# Reading a nanobody interface, one swap at a time

The target is a DUF1883 domain-containing protein from the bacterium *Budvicia aquatica*, and the binder is a nanobody, a single antibody domain that makes contact through three loops, CDR1, CDR2 and CDR3.

Target sequence: MTHLHKRIHLYKGDNVEVSCTHECTVLLVDDVNYGRYRKDLKFNHVGGGGFFKELPVTLITPRDGQWNVVLFLSDIHRSSGHNESITVTPAGTPTPT

Starting nanobody sequence: QVQLVESGGGLVQAGGSLRLSCTASGYGYDIRRMAWYRQAPGKERELVAAININGIINYADSVKGRFTISRDNTKNTVSLQMDSLKPEDTAVYYCNAKVFNLILPRFEDFWGQGTQVTVSS

This is the structural model for those sequences.
């Protein structure tokens, strides 16, 4: 079941780190493909999304634009206590040493 | 994988009623649409009724006003109430589910094995 959707402006190379207590499916989709998903149509996702047994995971933004980070939980975990988080780290930003 | 189990078919007199039920089970799937199709001998399978995750319902014209589809999301069960049955409603009725596979991920279709409905004059 779809359980978290966040629409975010991202830039090429941005890291989208997703954390979730339980196994989940994490997708990064543009607005066109999010619209297709909403209509139960075939759609594309990018940035290395998929089903993950171990989290956190990092998705890589392939180009500038409005993006949708979508998390799905299986029915068996929906009533369990859990937390999700989405953290974006800009590409090309030097980290302080 | 999703498994669909149909029940409620049988023999009934014209003008009578039957209620079909279909329960979906499986792990790693999000059920987006459930539907009933039917196939009479020598004919192509045709849509009878469908209900999607948003509660939008479609009926074939030949069954409007006589058939009612309903859904219980807590049990992943869809039912088809068939009233005012006619001999031309005689067919094998199939449950269909359109799902989103959470693992692959992609949309997929699953079918039940079918249940016979026979309407006698």
């Amino acid at each position: 079941m779809t359980h978290l959707h966040k629409r975010i402006h991202l830039y090429k190379g941005d890291n989208v780190e997703v954390s979730c207590t339980h196994e989940c499916t994490v997708l990064l989709v543009d607005d066109v493909n999010y619209g297709r998903y909403r209509k139960d149509l075939k759609f594309n996702h990018v940035g290395g999304g998929g089903f993950f047994k171990e989290l956190p995971v990092t998705l890589i933004t392939p180009r500038d634009g409005q993006w949708n980070v979508v998390l799905f939980l299986s029915d068996i975990h929906r009533s369990s206590g859990h937390n999700e988080s989405i953290t974006v780290t800009p590409a090309g930003t030097p980290t302080p040493t | 994988q999703v498994q669909l189990v149909e029940s409620g078919g049988g023999l009934v007199q014209a003008g009578g009623s039957l209620r079909l039920s279909c329960t979906a089970s499986g792990y790693g799937y999000d059920i987006r649409r459930m539907a009933w199709y039917r196939q009479a001998p020598g004919k192509e399978r045709e849509l009878v009724a469908a209900i999607n995750i948003n509660g939008i319902i479609n009926y074939a014209d030949s069954v409007k006003g006589r058939f009612t589809i309903s859904r219980d999301n807590t049990k992943n069960t869809v039912s088809l109430q068939m009233d005012s049955l006619k001999p031309e409603d005689t067919a094998v009725y199939y449950c269909n589910a359109k799902v989103f596979n959470l693992i692959l991920p992609r949309f997929e279709d699953f079918w039940g094995q079918g249940t016979q409905v026979t309407v006698s004059s």

Every structure and every outcome below is computed, not measured, and only experiments could confirm the binding effects. Residues are numbered sequentially along each chain, not by an antibody numbering scheme.

The site on the target mixes two kinds of surface. One is greasy and aromatic, with Phe51 and Phe72 on strands, Phe43 and Leu41 in a loop, and Tyr37 on a helix. The other is polar and charged, and includes Asp40 and Glu23. In the starting model, the nanobody's CDR3 covers most of the greasy part with Phe100, Leu102, Ile103, Pro105 and Phe107. CDR1 supplies Tyr27, Asp30 and Arg32, the last of which pairs with the target's Asp40.

Each swap below is made on the current lead, the best-ranked design up to that point. It is worth pausing at each heading to guess the result.

## 1. Arg32Lys

The first design swaps Arg32, in the binder's CDR1, for lysine. It is a poorer predicted binder than the start, which remains the current lead. Arg32 forms a salt bridge with the target's Asp40 and rests against it. Lysine carries the same positive charge, yet the model finds no reliable placement for it here. Charge alone therefore doesn't account for the drop, and the contacts don't explain it further.

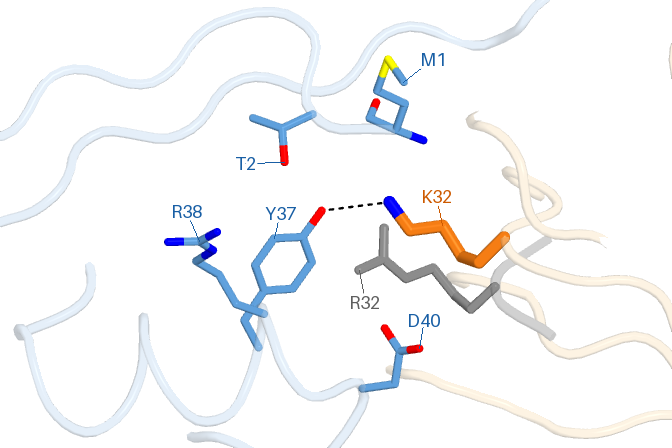
Arg32Lys in CDR1, with the old side chain in gray, the new one in orange, and target residues Met1, Thr2, Tyr37, Arg38 and Asp40 in blue. Here and below, any dashes link polar atoms that lie close in one sampled model; the discussion ignores those that don't recur across predictions.

## 2. Arg32Asn

The same position now receives asparagine, which is shorter and uncharged. This design is a better predicted binder and becomes the current lead. The salt bridge to the target's Asp40 is gone, and Asn32 only grazes Met1, Tyr37 and Asp40. Elsewhere, the binder's Asp30 pairs with the target's Arg78, though it also sits near the like-charged Asp75, and Leu102 reaches Ser74. Tyr27 loses its hydrogen bond to Glu23, and Pro105 loses Leu27. This mixed ledger doesn't clearly explain the gain; perhaps a small, neutral side chain simply suits this spot.

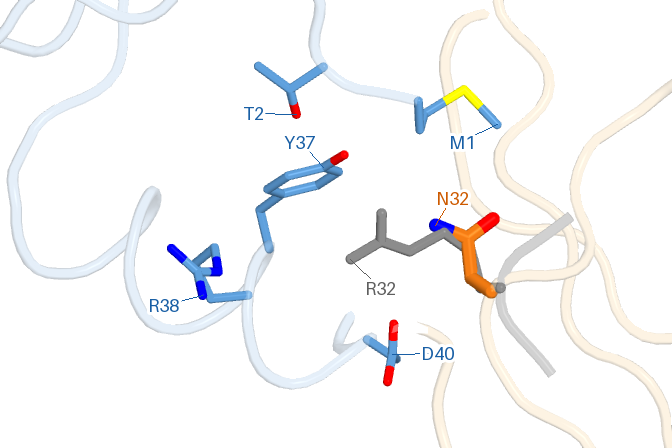
Arg32Asn in CDR1, beside target residues Met1, Thr2, Tyr37, Arg38 and Asp40.

## 3. Leu102Trp

In CDR3, Leu102 gives way to tryptophan, a much larger aromatic residue. The swap is predicted to improve binding, so Trp102 joins Asn32 in the current lead. Leu102 touches the target's Met1, Phe72 and Ser74, while Trp102 spreads over Cys24, Phe51, Phe72, Leu73 and Ser74. The backbone hydrogen bond from position 102 to Thr25 survives. In CDR2, Asn52 now bonds to the backbone of Arg38 and rests on Asp40, and Asn54 lies against Arg38; Asp30 loses Arg78. A likely reason for the gain is the broad aromatic surface meeting a largely greasy patch.

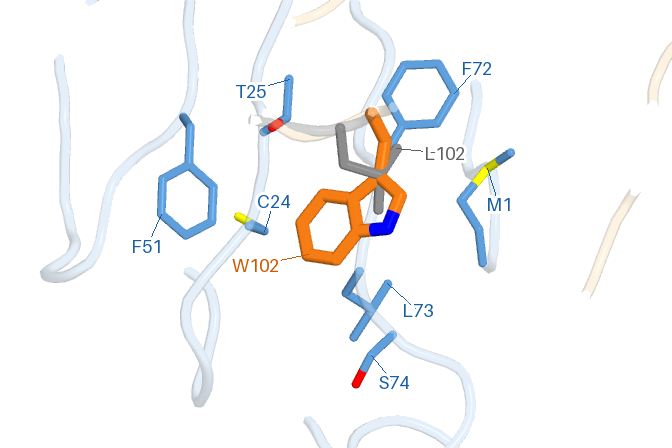
Leu102Trp in CDR3, with target residues Met1, Cys24, Thr25, Phe51, Phe72, Leu73 and Ser74.

## 4. Ile103Phe

Next door, Ile103 becomes phenylalanine. This is a far poorer predicted binder, and the current lead stands. Both side chains sit against the target's Phe51, so the direct contact is kept. The changes lie further off: Asn54 loses its contact with Arg38 and its hydrogen bond to that residue's backbone, and Asn52 no longer rests on Asp40. Lys98 gains a hydrogen bond to the backbone of Asp40. Phenylalanine may be too bulky here, though the contacts only hint at that.

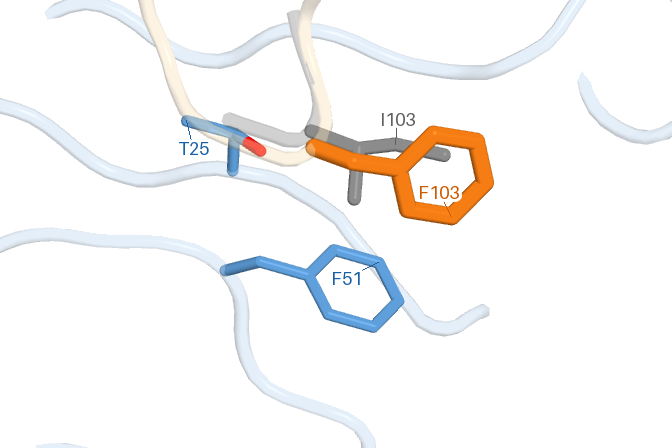
Ile103Phe in CDR3, shown with target residues Thr25 and Phe51.

## 5. Asn52Thr

This design replaces Asn52, in CDR2, with threonine. Binding is predicted to be much impaired, and the swap is dropped. Asn52 hydrogen-bonds to the target's Asp40 and to the backbone of Arg38, and also rests on Asp40. Thr52 keeps only a faint touch on Asp40. Its neighbors suffer as well: Arg33 leaves Asp40, and Asn54 loses its packing against Arg38 and its bond to that residue's backbone. New hydrogen bonds from Asp30 to the backbone of Met1 and from Lys98 to that of Asp40 don't make up for it. Threonine is polar too, but it lacks asparagine's amide group, which is probably what matters.

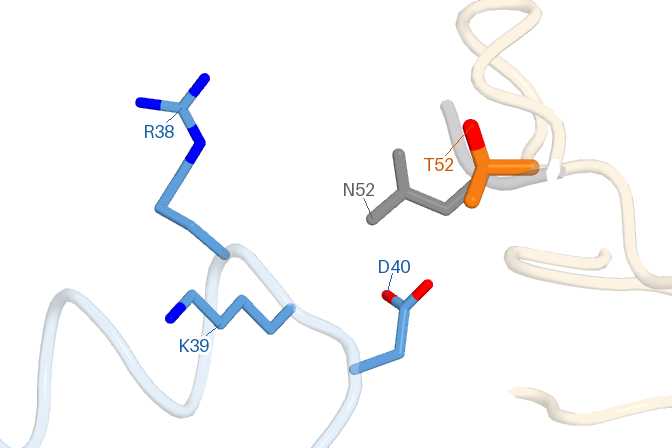
Asn52Thr in CDR2, near target residues Arg38, Lys39 and Asp40.

## 6. Pro105Arg

Pro105, in CDR3, is exchanged for arginine. The result is a far poorer predicted binder, and proline stays. In the current lead, Pro105 sits on the target's Thr25 and Leu27. With arginine, the model no longer settles on a trustworthy arrangement. A long, charged side chain is probably a bad match for a spot where a compact, nonpolar one rests on a leucine.

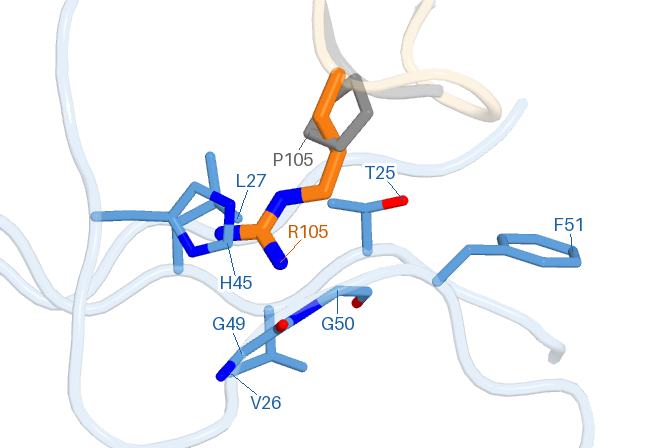
Pro105Arg in CDR3, with the variant laid onto the earlier design's pose, near target residues Thr25, Val26, Leu27, His45, Gly49, Gly50 and Phe51.

## 7. Phe107Met

Phe107, near the end of CDR3, is changed to methionine. Predicted binding falls sharply, and the current lead is unchanged. Phe107 is one of the best-connected side chains in the interface, touching the target's Tyr37, Asp40, Leu41 and Phe43. Methionine is also greasy and of fair size, but the model can't place it with confidence. What it lacks is an aromatic ring, which may be what this pocket of Tyr37 and Phe43 rewards.

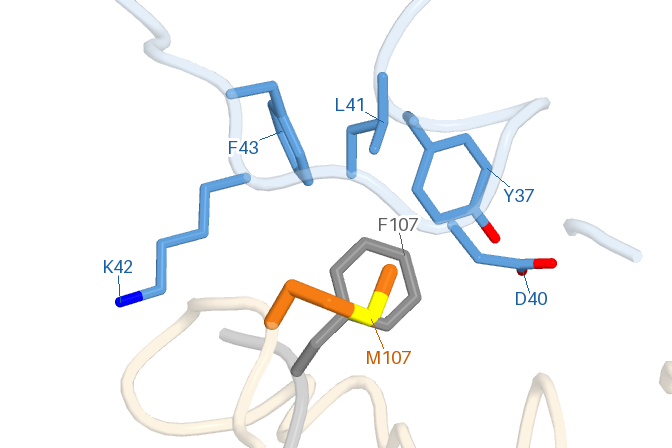
Phe107Met in CDR3, alongside target residues Tyr37, Asp40, Leu41, Lys42 and Phe43.

## 8. Arg33His

Back in CDR1, Arg33 becomes histidine. This is a far poorer predicted binder, so Arg33 stays. Its side chain lies against the target's Asp40, and once histidine takes over, no dependable pose emerges. Histidine is shorter and mostly uncharged at neutral pH, so the likely loss is a full positive charge beside an acidic residue.

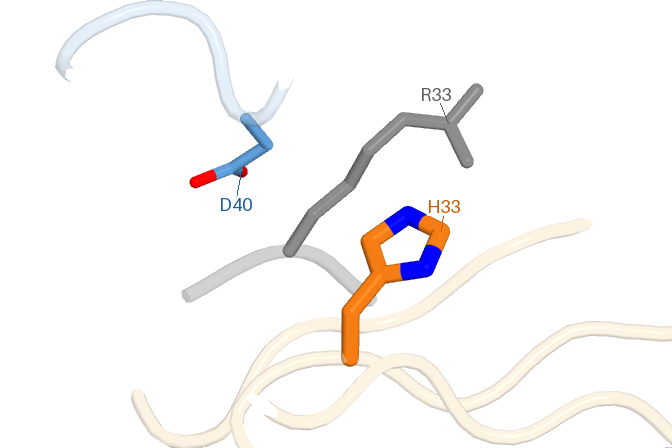
Arg33His in CDR1, facing target residue Asp40.

## 9. Ile103Ser

Position 103 is tried again, this time with serine. Binding is again predicted to be much worse, and isoleucine remains. Serine still touches the target's Phe51, as isoleucine does, so the list of contacts looks the same. It is, however, small and polar, and probably offers Phe51 much less greasy surface. Along with the phenylalanine result, this suggests a nonpolar residue of middling size.

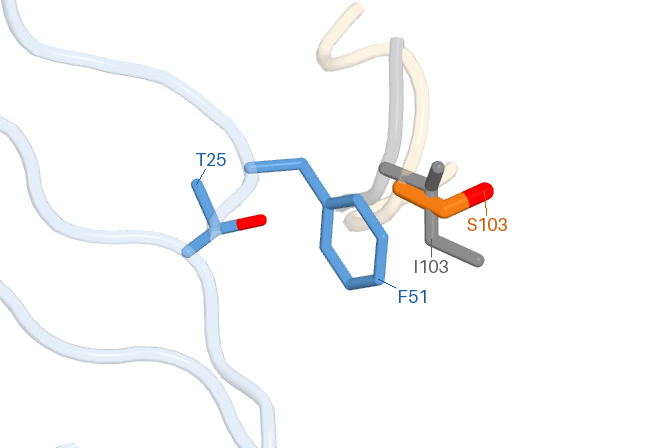
Ile103Ser in CDR3, with target residues Thr25 and Phe51.

## 10. Asn54Asp

In CDR2, Asn54 turns into aspartate, adding a negative charge opposite the target's Arg38. This design is a poorer predicted binder, and the current lead holds. Asn54 hydrogen-bonds to both the side chain and the backbone of Arg38 and rests against it. Asp54 trades all this for a salt bridge. Meanwhile Asn52 loses its hydrogen bonds to Asp40 and to the backbone of Arg38, while Lys98 gains one to the backbone of Asp40. The new charge pair seems not to repay what the neutral amide provides.

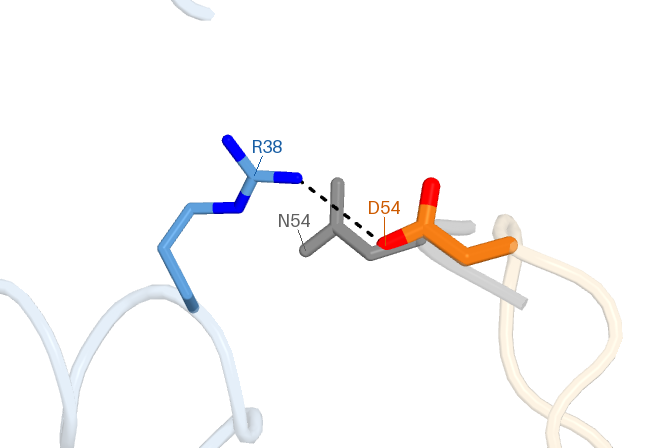
Asn54Asp in CDR2, opposite target residue Arg38.

## 11. Asn54Glu

Glutamate offers the same charge on a longer side chain. It too is predicted to impair binding, and Asn54 is kept. The pattern repeats: a salt bridge to the target's Arg38 replaces the hydrogen bonds and packing, Asn52 lets go of Asp40 and the backbone of Arg38, and Lys98 picks up the backbone of Asp40. Extra reach doesn't rescue the acid, which again suggests that the neutral amide suits this position better.

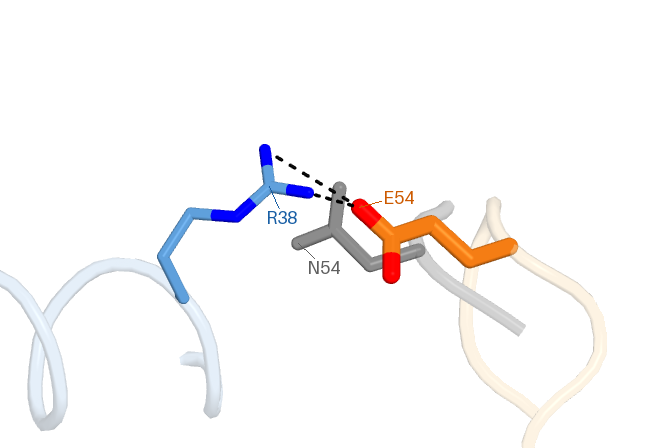
Asn54Glu in CDR2, opposite target residue Arg38.

## 12. Asp30Glu

Asp30, in CDR1, is lengthened to glutamate. This is a far poorer predicted binder, and aspartate stays. On contacts alone, the swap looks harmless: Asp30 rests on the target's Met1 with the like-charged Asp75 close by, whereas Glu30 keeps Met1, adds a hydrogen bond to its backbone and is no longer flagged near Asp75. The charge is the same and only the length differs. The contacts don't explain so large a drop.

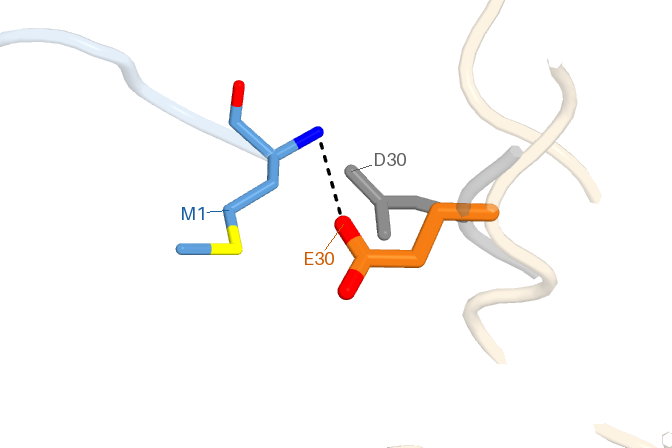
Asp30Glu in CDR1, next to target residue Met1.

## 13. Ile56Gly

In CDR2, Ile56 is cut back to glycine, which has no side chain. The design is predicted to bind far less well and isn't carried forward. Ile56 itself only skims the target's Arg38 and Lys39, and Gly56 makes no steady contact at all. The larger changes are nearby: Arg33 leaves Asp40, and Asn52 loses its hydrogen bonds to Asp40 and the backbone of Arg38. Asn32 gains a bond to Asp40. Ile56 may matter through its nonpolar bulk, perhaps by supporting its neighbors.

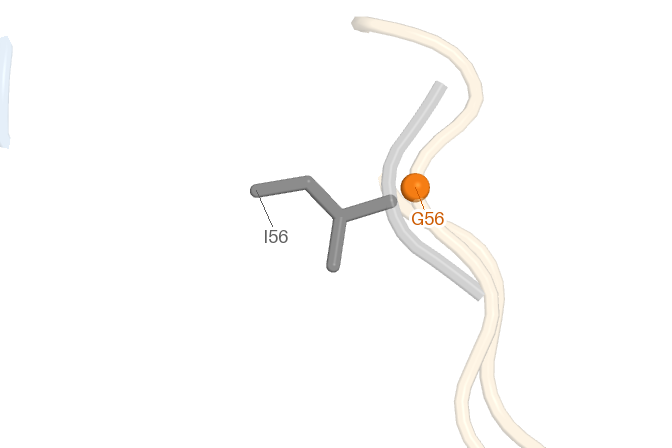
Ile56Gly in CDR2, with the old binder laid onto the new pose and no target residue close enough to be drawn.

## 14. Phe100Tyr

Phe100, in CDR3, becomes tyrosine, a change of a single added hydroxyl. Even so, this is a far poorer predicted binder, and phenylalanine remains. Phe100 nestles among the target's Tyr37, Phe43 and Phe72. With tyrosine, the model gives no reliable position for the side chain. The ring is still there, so the likely problem is a polar group placed in mostly aromatic surroundings.

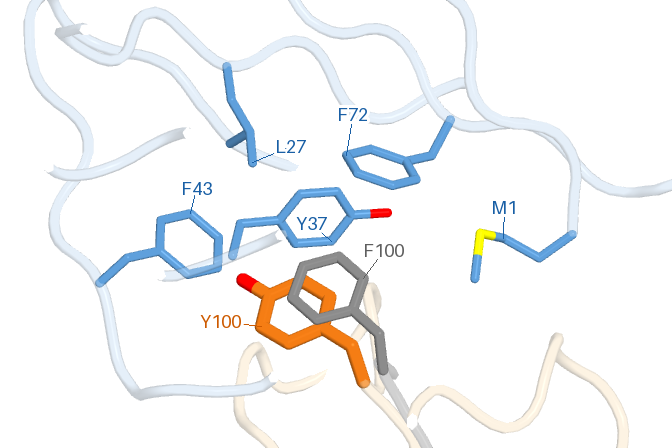
Phe100Tyr in CDR3, with the variant laid onto the earlier design's pose, near target residues Met1, Leu27, Tyr37, Phe43 and Phe72.

## 15. Pro105Ile

Position 105 returns, now with isoleucine in place of proline. This is a better predicted binder, and Ile105 joins Asn32 and Trp102 in the current lead. Proline covers the target's Thr25 and Leu27; isoleucine keeps both and adds Gly50. Ile56 now settles on Lys39, while Trp102 gives up Ser74. The gain plausibly comes from a larger nonpolar side chain covering more of the surface, in keeping with the poor showing of charged arginine.

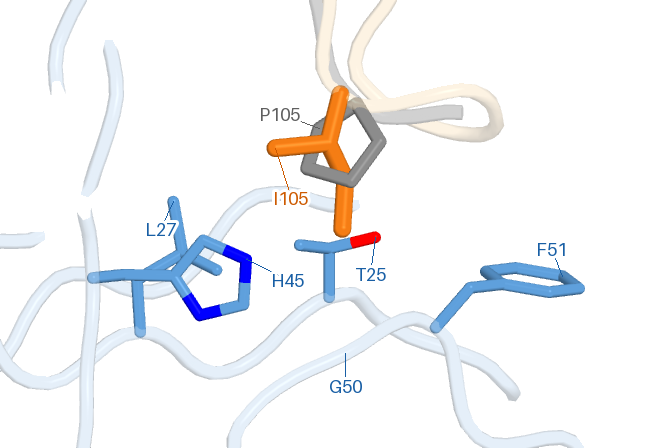
Pro105Ile in CDR3, over target residues Thr25, Leu27, His45, Gly50 and Phe51.

## 16. Asn32Asp

Asn32 is swapped for aspartate, nearly the same shape but negatively charged. It is a poorer predicted binder, and asparagine stays. Asn32 lightly touches the target's Tyr37 and Asp40, whereas Asp32 brings a like charge close to Asp40. Trp102 regains Ser74, without rescuing the design. Repulsion between the two acids is a likely cause.

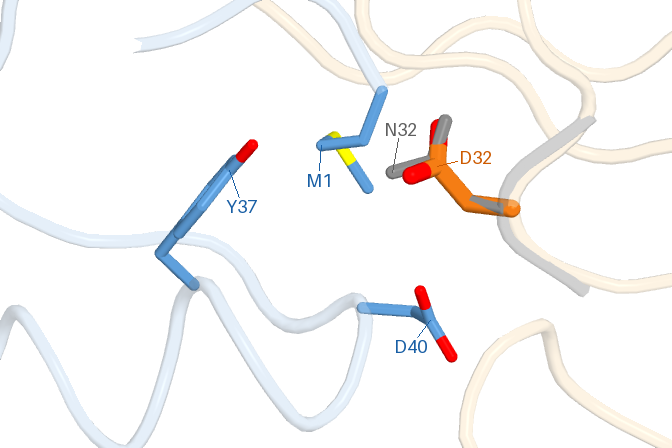
Asn32Asp in CDR1, near target residues Met1, Tyr37 and Asp40.

## 17. Ile56Thr

Finally, Ile56 becomes threonine, which is similar in shape but smaller and more polar. Binding is predicted to be far worse, and the current lead keeps isoleucine. Ile56 rests on the target's Lys39; Thr56 has no lasting contact. Arg33 again leaves Asp40, and Asn52 again loses its hydrogen bonds to Asp40 and the backbone of Arg38. Asn32 gains Asp40, Trp102 gains Ser74 and Ile105 gains His45, but these don't compensate. As with glycine, lost nonpolar bulk is the simplest reading.

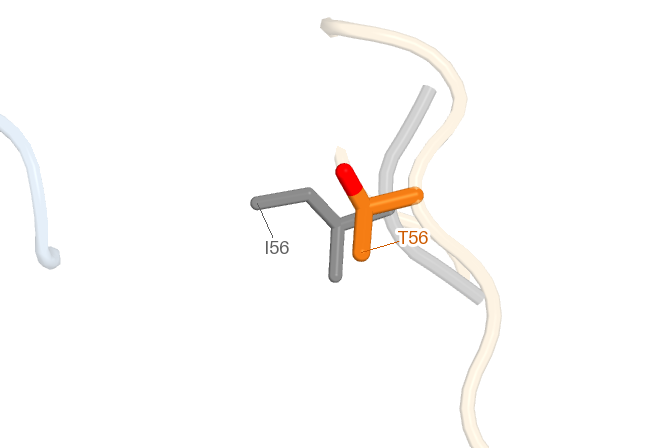
Ile56Thr in CDR2, with the old binder laid onto the new pose and no target residue close enough to be drawn.

## The final design

The best design overall carries three swaps, Arg32Asn, Leu102Trp and Pro105Ile, and is a far better predicted binder than the start.

Final nanobody sequence: QVQLVESGGGLVQAGGSLRLSCTASGYGYDINRMAWYRQAPGKERELVAAININGIINYADSVKGRFTISRDNTKNTVSLQMDSLKPEDTAVYYCNAKVFNWILIRFEDFWGQGTQVTVSS

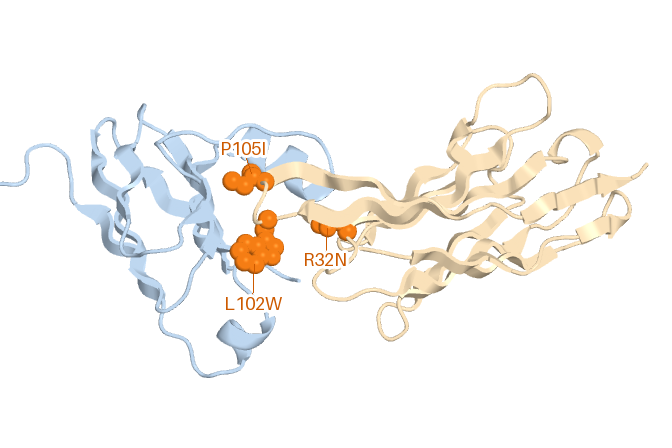
The whole final complex, with the target in pale blue, the binder in pale orange, and the side chains that differ from the start as orange spheres.

## What this target wants from a binder

The predictions favor a greasy CDR3 with each side chain sized to its spot. Position 102 does best with a broad aromatic, tryptophan, over Phe51 and Phe72. Position 103 favors isoleucine against Phe51, since both phenylalanine and serine fare far worse. Position 105 favors a nonpolar residue, with isoleucine ahead of proline and arginine a poor choice. Positions 100 and 107 favor phenylalanine near Tyr37 and Phe43; neither an added hydroxyl nor a flexible methionine serves as a substitute.

CDR2 seems to work as a unit. Asn52 and Asn54 hold Arg38 and Asp40 with neutral amides, and every swap tried at 52, 54 or 56 costs Asn52 its hydrogen bonds. Acids at 54 gain a salt bridge yet still rank lower. Ile56 makes little contact, but its nonpolar bulk appears worth keeping.

In CDR1, the predictions favor arginine at 33, beside Asp40, and a small, neutral asparagine at 32, where lysine, arginine and aspartate all rank lower. Aspartate at 30 beats glutamate for reasons the contacts don't reveal.

The things to avoid are charge or added polarity in the greasy CDR3 contacts, a negative charge facing Asp40, and the assumption that a new salt bridge must help. All of this remains a set of predictions, waiting for a test at the bench.